The target is a plasmid stabilization system protein from Cyanophyceae.

Target sequence: MIYQVSITTLAFRDADNAYQWFRASNEQFANEWFKGLIEAIDTLQQLPSLCTLAPESKEFDREIRQLLYKKSKTNCYRIIFGIVESSVIIYRIRHTSQQYLSKEGFDI

Starting nanobody, numbered sequentially along the chain: QVQLQESGGGLVQPGGSLRLSCAASGTTSFEFFGGWYRQAPGKERELVASIMGDGIIYYAESVEGRFTISRDNVKNTLYLQMNSLKPEDTAMYYCRDRLRNSWGQGTQVTVSS

Predicted starting complex, target first:
């Protein structure tokens, strides 16, 4: 089964903020980081339910899952998503050092 | 270098439709981040719609359900189908190849009052 993937306003802003941060010091790295992020998200078109539940999932009546996008030891992001019918919805994209979100940190 | 040229703008009545096109001369990276932006007079340029990767789509809340972004990777062309147009959609519309930091010159969309 192939899932359609979409990204929320909050998740898009998360990704763009990170990209701008990287671009400020190294545009080539920022571009490669963003391409890698998109490629990681693309993998969720298949078998997204194999990704582990995110810690935030306990705050909701639905499963919130995560995929790790690791560029280096210190450059690792959580792609936080849900599955609704045949769609994957990317809710947030957060560095692994950031605190876990409450319900207010999602736009569901 | 890539140059982007928008077309398809014009004057339309409320409820009408327009289809914008963004033709690229040169190599683009629309497959990773192609987007349509708009700027009304006196306002900041805002992202309206984006298509990324293998079809990851974003729409601004104000246009979701009315606008449809698409691309043709063979022709290196980005499209925006705009339906149910409202006066608040009046703006200069720009396409962008974010990874190459390229903008088009814009095409004016005016929804008559």
């Amino acid at each position: 089964m192939i899932y359609q993937v979409s990204i929320t306003t909050l998740a898009f802003r998360d990704a763009d903020n990170a990209y701008q941060w990287f671009r400020a010091s190294n545009e080539q790295f920022a571009n490669e980081w963003f391409k890698g992020l998109i490629e990681a998200i693309d993998t969720l078109q298949q078998l997204p339910s194999l990704c582990t539940l995110a810690p935030e999932s306990k705050e909701f009546d639905r499963e919130i899952r995560q995929l790790l996008y690791k560029k280096s030891k210190t450059n690792c992001y959580r792609i936080i998503f849900g599955i609704v019918e045949s769609s994957v919805i990317i809710y947030r994209i957060r560095h692994t050092s950031q605190q876990y979100l409450s319900k207010e940190g999602f736009d569901i | 270098q890539v140059q982007l040229q928008e077309s398809g703008g014009g004057l339309v009545q409320p409820g009408g439709s327009l289809r914008l096109s963004c033709a690229a001369s040169g190599t683009t990276s629309f497959e990773f981040f192609g987007g349509w932006y708009r700027q009304a007079p006196g306002k900041e340029r805002e992202l309206v719609a984006s298509i990324m990767g293998d079809g990851i789509i974003y729409y601004a809340e104000s246009v979701e359900g009315r606008f449809t972004i698409s691309r043709d990777n063979v022709k290196n062309t980005l499209y925006l189908q705009m339906n149910s147009l409202k006066p608040e959609d009046t703006a200069m519309y720009y396409c962008r190849d974010r990874l190459r930091n390229s903008w088009g010159q814009g095409t004016q969309v005016t929804v008559s009052s």

None of these binders has been made or tested, so every structure and binding effect here is a prediction.

Q: What does R100S, in the binder's CDR3, do to the starting design?

A: The predicted effect is positive. Neither Arg100 nor Ser100 touches the target steadily, and binder Phe32 loses its contact with target Ile38, so the contacts do not explain the gain. This variant becomes the reference, the design against which the next is judged.

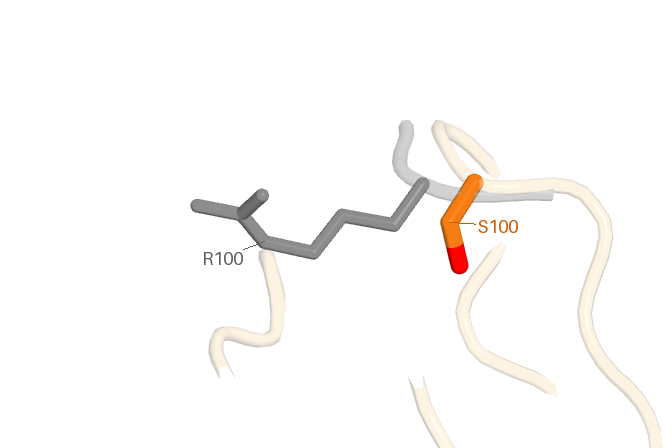
R100S, with no target residue near enough to draw; close-ups show the old side chain in gray, the new in orange and target residues in blue. These views use one predicted model apiece and draw its polar contacts as dashes; the text counts only contacts that most of the models share.

Q: What happens when S50W and D54N enter CDR2 together?

A: The predicted effect is strongly negative, with no reliable binding pose. In the reference, Ser50 grazes target Phe12, while Asp54 hydrogen-bonds to target Asp42 and Gln45. Bulky tryptophan may not fit beside Phe12, but neither substitution is tested alone. Both are dropped.

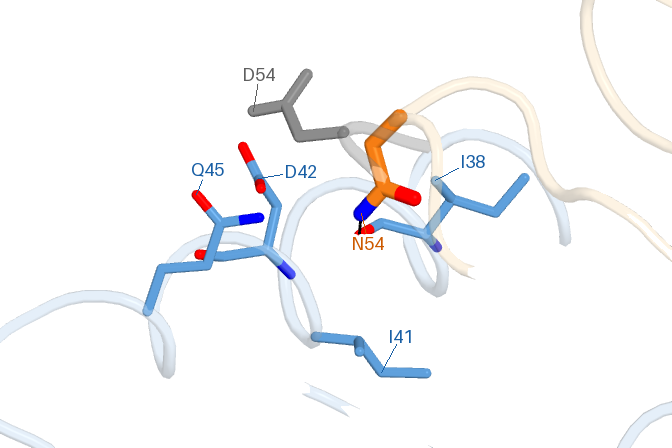
D54N beside target Ile38, Ile41, Asp42 and Gln45.

Q: How does L99F in CDR3 fare?

A: Its predicted effect is neutral. Leu99 rests against target Asn31 and Lys35, and phenylalanine keeps these contacts while also reaching target Phe34. The ring apparently fits along this helix without adding much, so Leu99 stays.

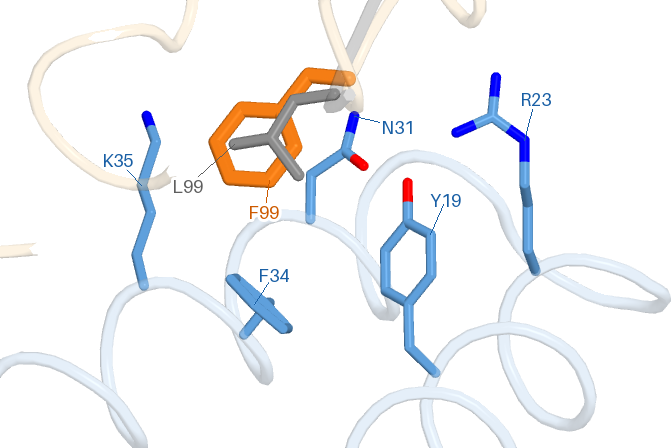
L99F near target Asn31, Phe34 and Lys35.

Q: What follows from G53R in CDR2 with N101D in CDR3?

A: The pair has a strongly negative predicted effect, and the binder cannot be placed with confidence. Gly53 lies lightly against target Ile38 and Asp42, and Asn101 just brushes target Arg23. Although each new charge is opposite to a nearby target charge, arginine may be too large for a glycine's space. The blame cannot be divided, and neither is kept.

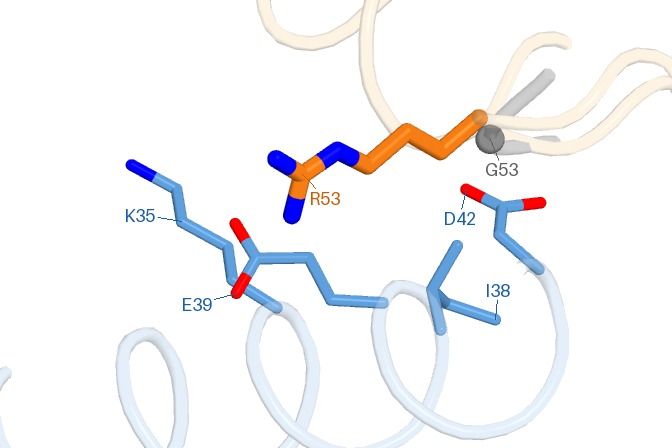
G53R laid onto the earlier design's pose, with target Lys35, Ile38, Glu39 and Asp42.

Q: What does D54R do in CDR2?

A: Here the predicted effect is positive. Asp54 hydrogen-bonds to target Asp42 and Gln45, but holds its negative charge close to that of Asp42. Arg54 lies against Asp42 and makes backbone hydrogen bonds to it and Gln45. Replacing repulsion with a complementary charge probably helps, although no salt bridge appears. Binder Phe32 also gains contact with target Phe34 and Ile38, and binder Arg98 with Phe34. The reference now carries R100S and D54R.

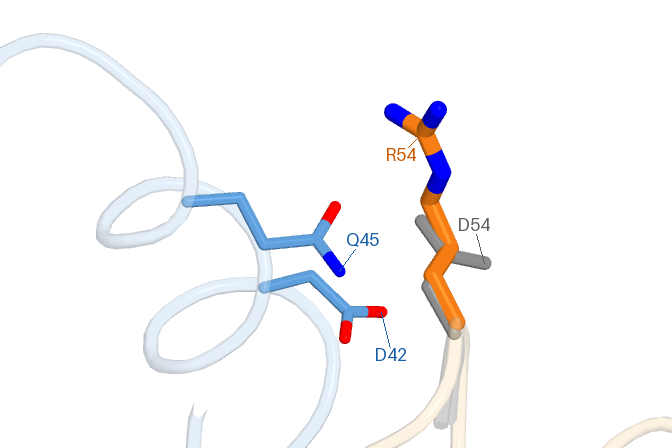
D54R with target Asp42 and Gln45.

Q: How does R54Y at the same position compare?

A: It has a large negative predicted effect. Tyr54 retains arginine's packing and backbone hydrogen bond with target Asp42, but loses the bond to Gln45. A rigid, uncharged ring seems a poor match for this acidic, polar patch. Arg54 remains.

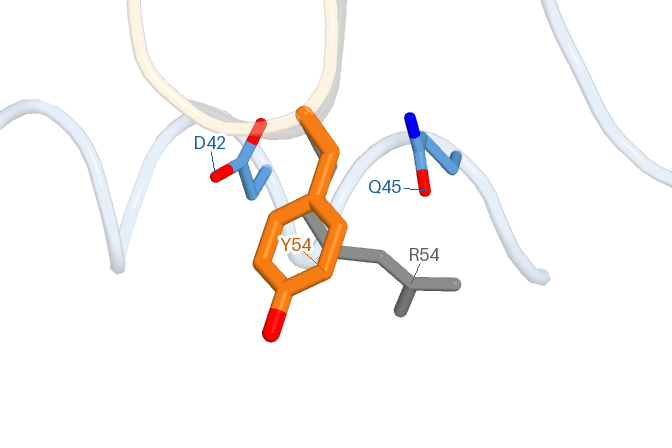
R54Y with target Asp42 and Gln45.

Q: What comes of G55Y, next door in CDR2?

A: The effect is predicted to be negative. Gly55 only skims target Val5, whereas tyrosine leans on target Gln45. Binder Met52 and Leu99 pick up contacts, but Arg54 loses its packing and hydrogen bond with target Asp42. The added bulk may displace the loop, and glycine is retained.

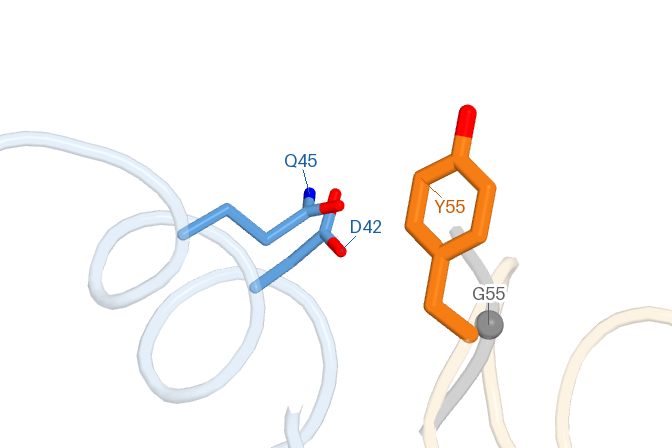
G55Y near target Asp42 and Gln45.

Q: What is the effect of Y58L in CDR2?

A: The predicted effect is about neutral. Tyr58 covers target Ile7, Thr8 and Thr9 and hydrogen-bonds to Thr9. Leucine keeps Ile7 and trades the rest for target Phe12, while binder Phe32 slips off target Phe34 and Ile38. The new hydrophobic contact may offset the losses. The reference is unchanged.

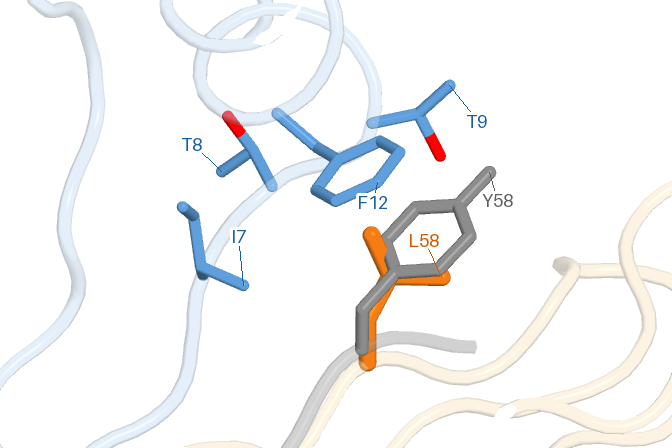
Y58L with target Ile7, Thr8, Thr9 and Phe12.

Q: How does the binder respond to S50G in CDR2?

A: The prediction is essentially unchanged. Glycine gives up serine's faint contact with target Phe12, and binder Phe32 leaves target Ile38. The serine side chain seems to contribute little, but removing it brings no advantage, so it stays.

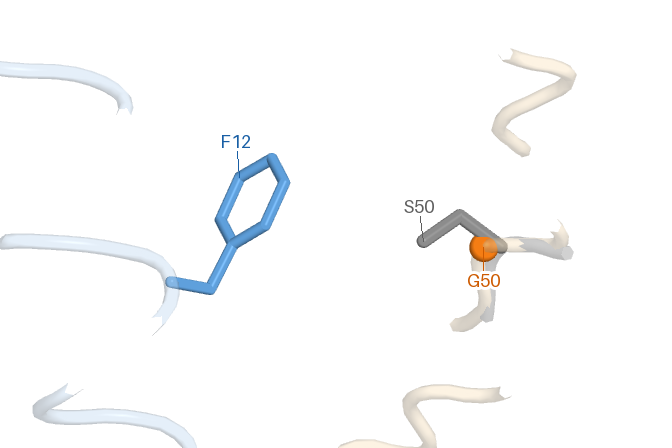
S50G beside target Phe12.

Q: What do I56L and I57L do together in CDR2?

A: Their predicted effect is negative. Leu56 touches target Val5, Ser6, Ile7 and Ile41, but not Ile38, which Ile56 reaches. Ile57 pairs backbone to backbone with target Val5 and Ile7, and Leu57 loses that pairing. Binder Arg54 and Tyr58 also lose hydrogen bonds to target Gln45 and Thr9, respectively. Isoleucine branches at its beta carbon and favors strand geometry more than leucine does, which may explain the loss, though neither substitution is isolated. Both are discarded.

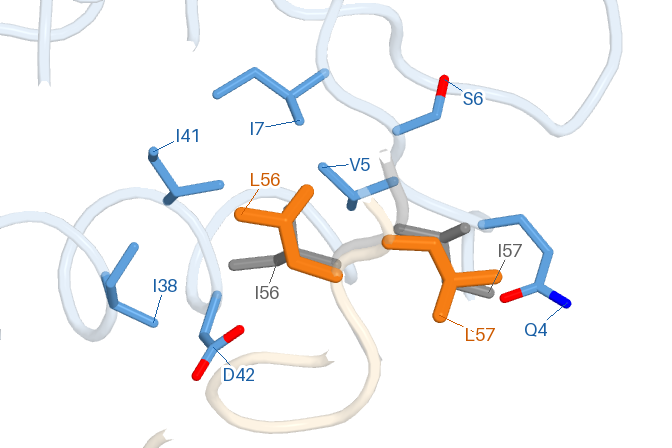
I56L and I57L with target Val5, Ser6, Ile7, Ile38 and Ile41.

Q: What do I57T and Y58L do together in CDR2?

A: Their predicted effect is positive. Thr57, beta-branched like isoleucine, preserves the backbone pairing with target Val5 and Ile7. Leu58 again exchanges target Thr8 and Thr9 for Phe12. Since Y58L alone is neutral, the gain probably comes from threonine or from the combination, though the contacts do not show how. Both join R100S and D54R in the reference.

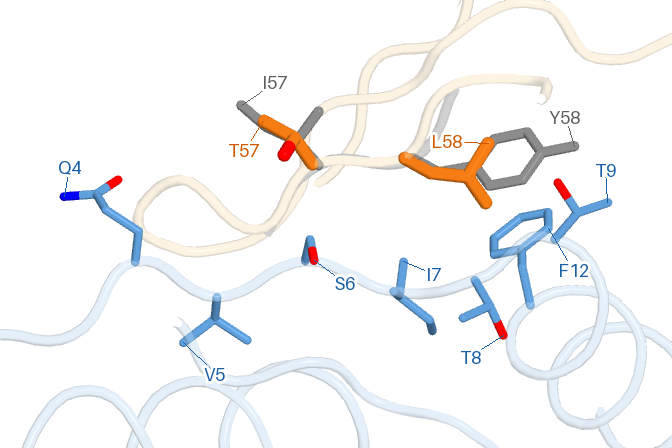
I57T and Y58L with target Val5, Ile7, Thr8, Thr9 and Phe12.

Q: What does R54K change in CDR2?

A: Little changes, and the predicted effect is neutral. Lysine reproduces arginine's backbone hydrogen bonds to target Asp42 and Gln45 and its packing against Asp42. This suggests that a long, flexible, positive side chain is what suits the site. The reference keeps arginine.

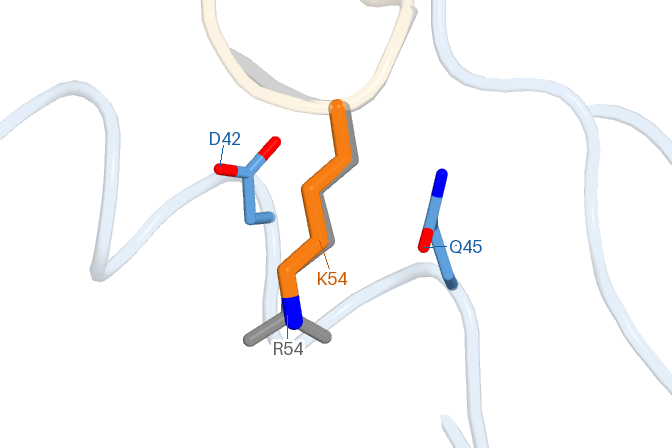
R54K with target Asp42 and Gln45.

Q: How do R54H in CDR2 and R98H in CDR3 fare as a pair?

A: A strongly negative effect is predicted. His54 stays on target Asp42 but loses the bond to Gln45. Arg98 forms a salt bridge with target Asp16 and touches Phe34, whereas His98 does neither and meets target Phe12 instead. Histidine is shorter and mostly uncharged, so it probably serves both acidic sites poorly, though their shares of the loss are unknown. Both arginines stay.

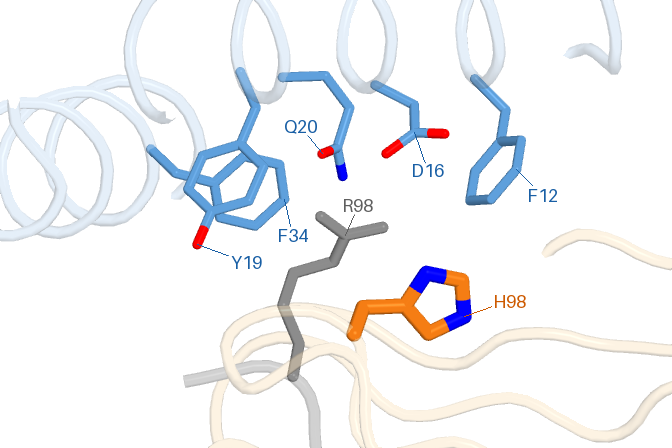
R98H with target Phe12, Asp16, Tyr19 and Phe34.

Q: What about G55S in CDR2?

A: The predicted effect is negative. Where glycine skims target Val5, serine hydrogen-bonds to target Gln45. However, binder Arg54 loses its bond to Gln45, and binder Thr57 its pairing with Val5. As with tyrosine, the neighbors suffer, suggesting that the loop needs glycine's small size or backbone freedom. Gly55 stays.

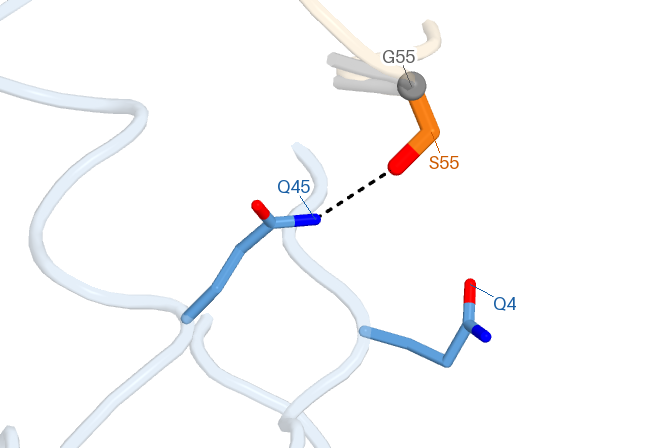
G55S near target Gln4 and Gln45.

Q: What results from I56S in CDR2?

A: This variant shows a strongly negative predicted effect and yields no dependable pose. Ile56 nestles against target Val5, Ser6, Ile7 and Ile41, a largely hydrophobic patch between strand and helix. Small, polar serine presumably cannot fill that space. Isoleucine is kept.

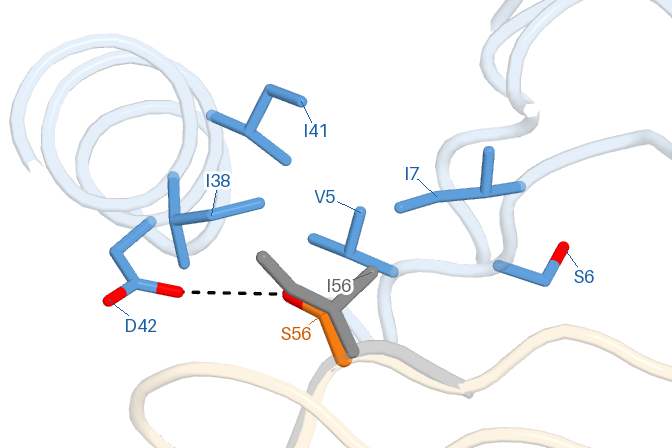
I56S with target Val5, Ser6, Ile7, Ile38 and Ile41.

Q: What does F30D do in CDR1?

A: Its effect is predicted to be negative. Neither Phe30 nor Asp30 contacts the target consistently, so the cause is unclear. Binder Phe32 loses target Lys35, and binder Leu99 shifts from target Asn31 to Phe34, hinting at an indirect effect on loop shape. Phe30 remains.

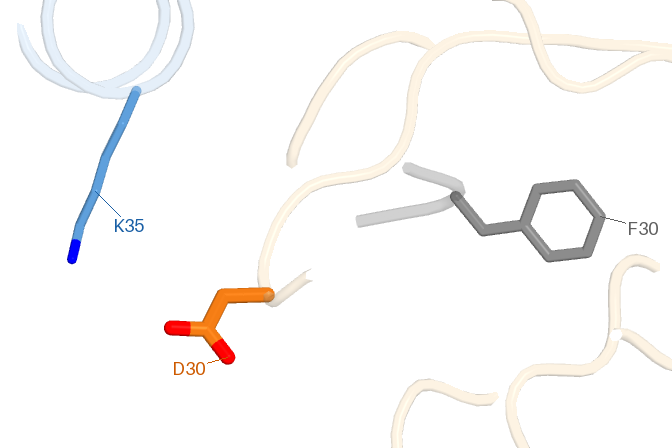
F30D near target Lys35, with the old binder laid onto the new pose.

Q: What happens when G55S and I56L are combined in CDR2?

A: The predicted effect is negative. Ser55 brushes target Val5 and Gln45, and Leu56 touches the same residues as Ile56. Binder Leu99 gains contacts, but Arg54 loses its bond to Gln45, and Thr57 its pairing with target Val5 and Ile7. G55S is unfavorable alone, so leucine's part is uncertain. Neither is kept.

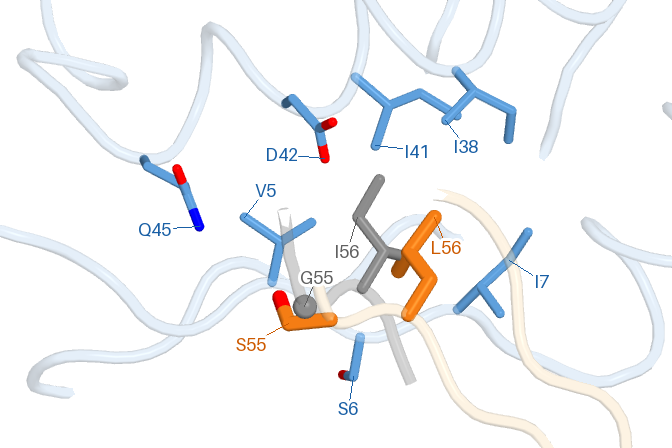
G55S and I56L with target Val5, Ile7, Ile41 and Gln45.

The best design overall carries D54R, I57T, Y58L and R100S. It is predicted to be far better than the start, with a confidently modelled interface.

Final sequence: QVQLQESGGGLVQPGGSLRLSCAASGTTSFEFFGGWYRQAPGKERELVASIMGRGITLYAESVEGRFTISRDNVKNTLYLQMNSLKPEDTAMYYCRDRLSNSWGQGTQVTVSS

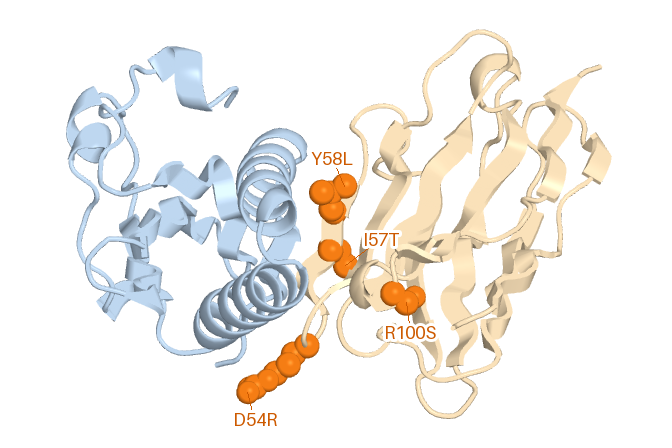
The whole final complex, with the target pale blue, the binder pale orange and side chains that differ from the start as orange spheres.

For this target, the predictions favor a CDR2 that pairs with the strand at target Val5 and Ile7. That calls for a sizeable hydrophobic residue such as isoleucine at binder position 56, a beta-branched one such as threonine at 57, and glycine at 55. Either leucine or tyrosine fits at 58.

The target's helices offer a nonpolar surface at Phe12, Phe34 and Ile38, covered by binder Phe32, Phe33, Leu47, Met52 and Leu58. At its acidic sites, the predictions favor long, positive side chains: arginine or lysine at binder position 54, beside target Asp42 and Gln45, and arginine at 98, facing target Asp16. Binder position 99 accepts leucine or phenylalanine, and serine is preferred to arginine at 100.

The predictions argue against aspartate or tyrosine at binder position 54, replacing Gly55, serine at 56 and aspartate at 30. Bulk at 50 or 53, leucine at 56 or 57, and histidine at 54 or 98 are also suspect, though each appears only alongside another substitution.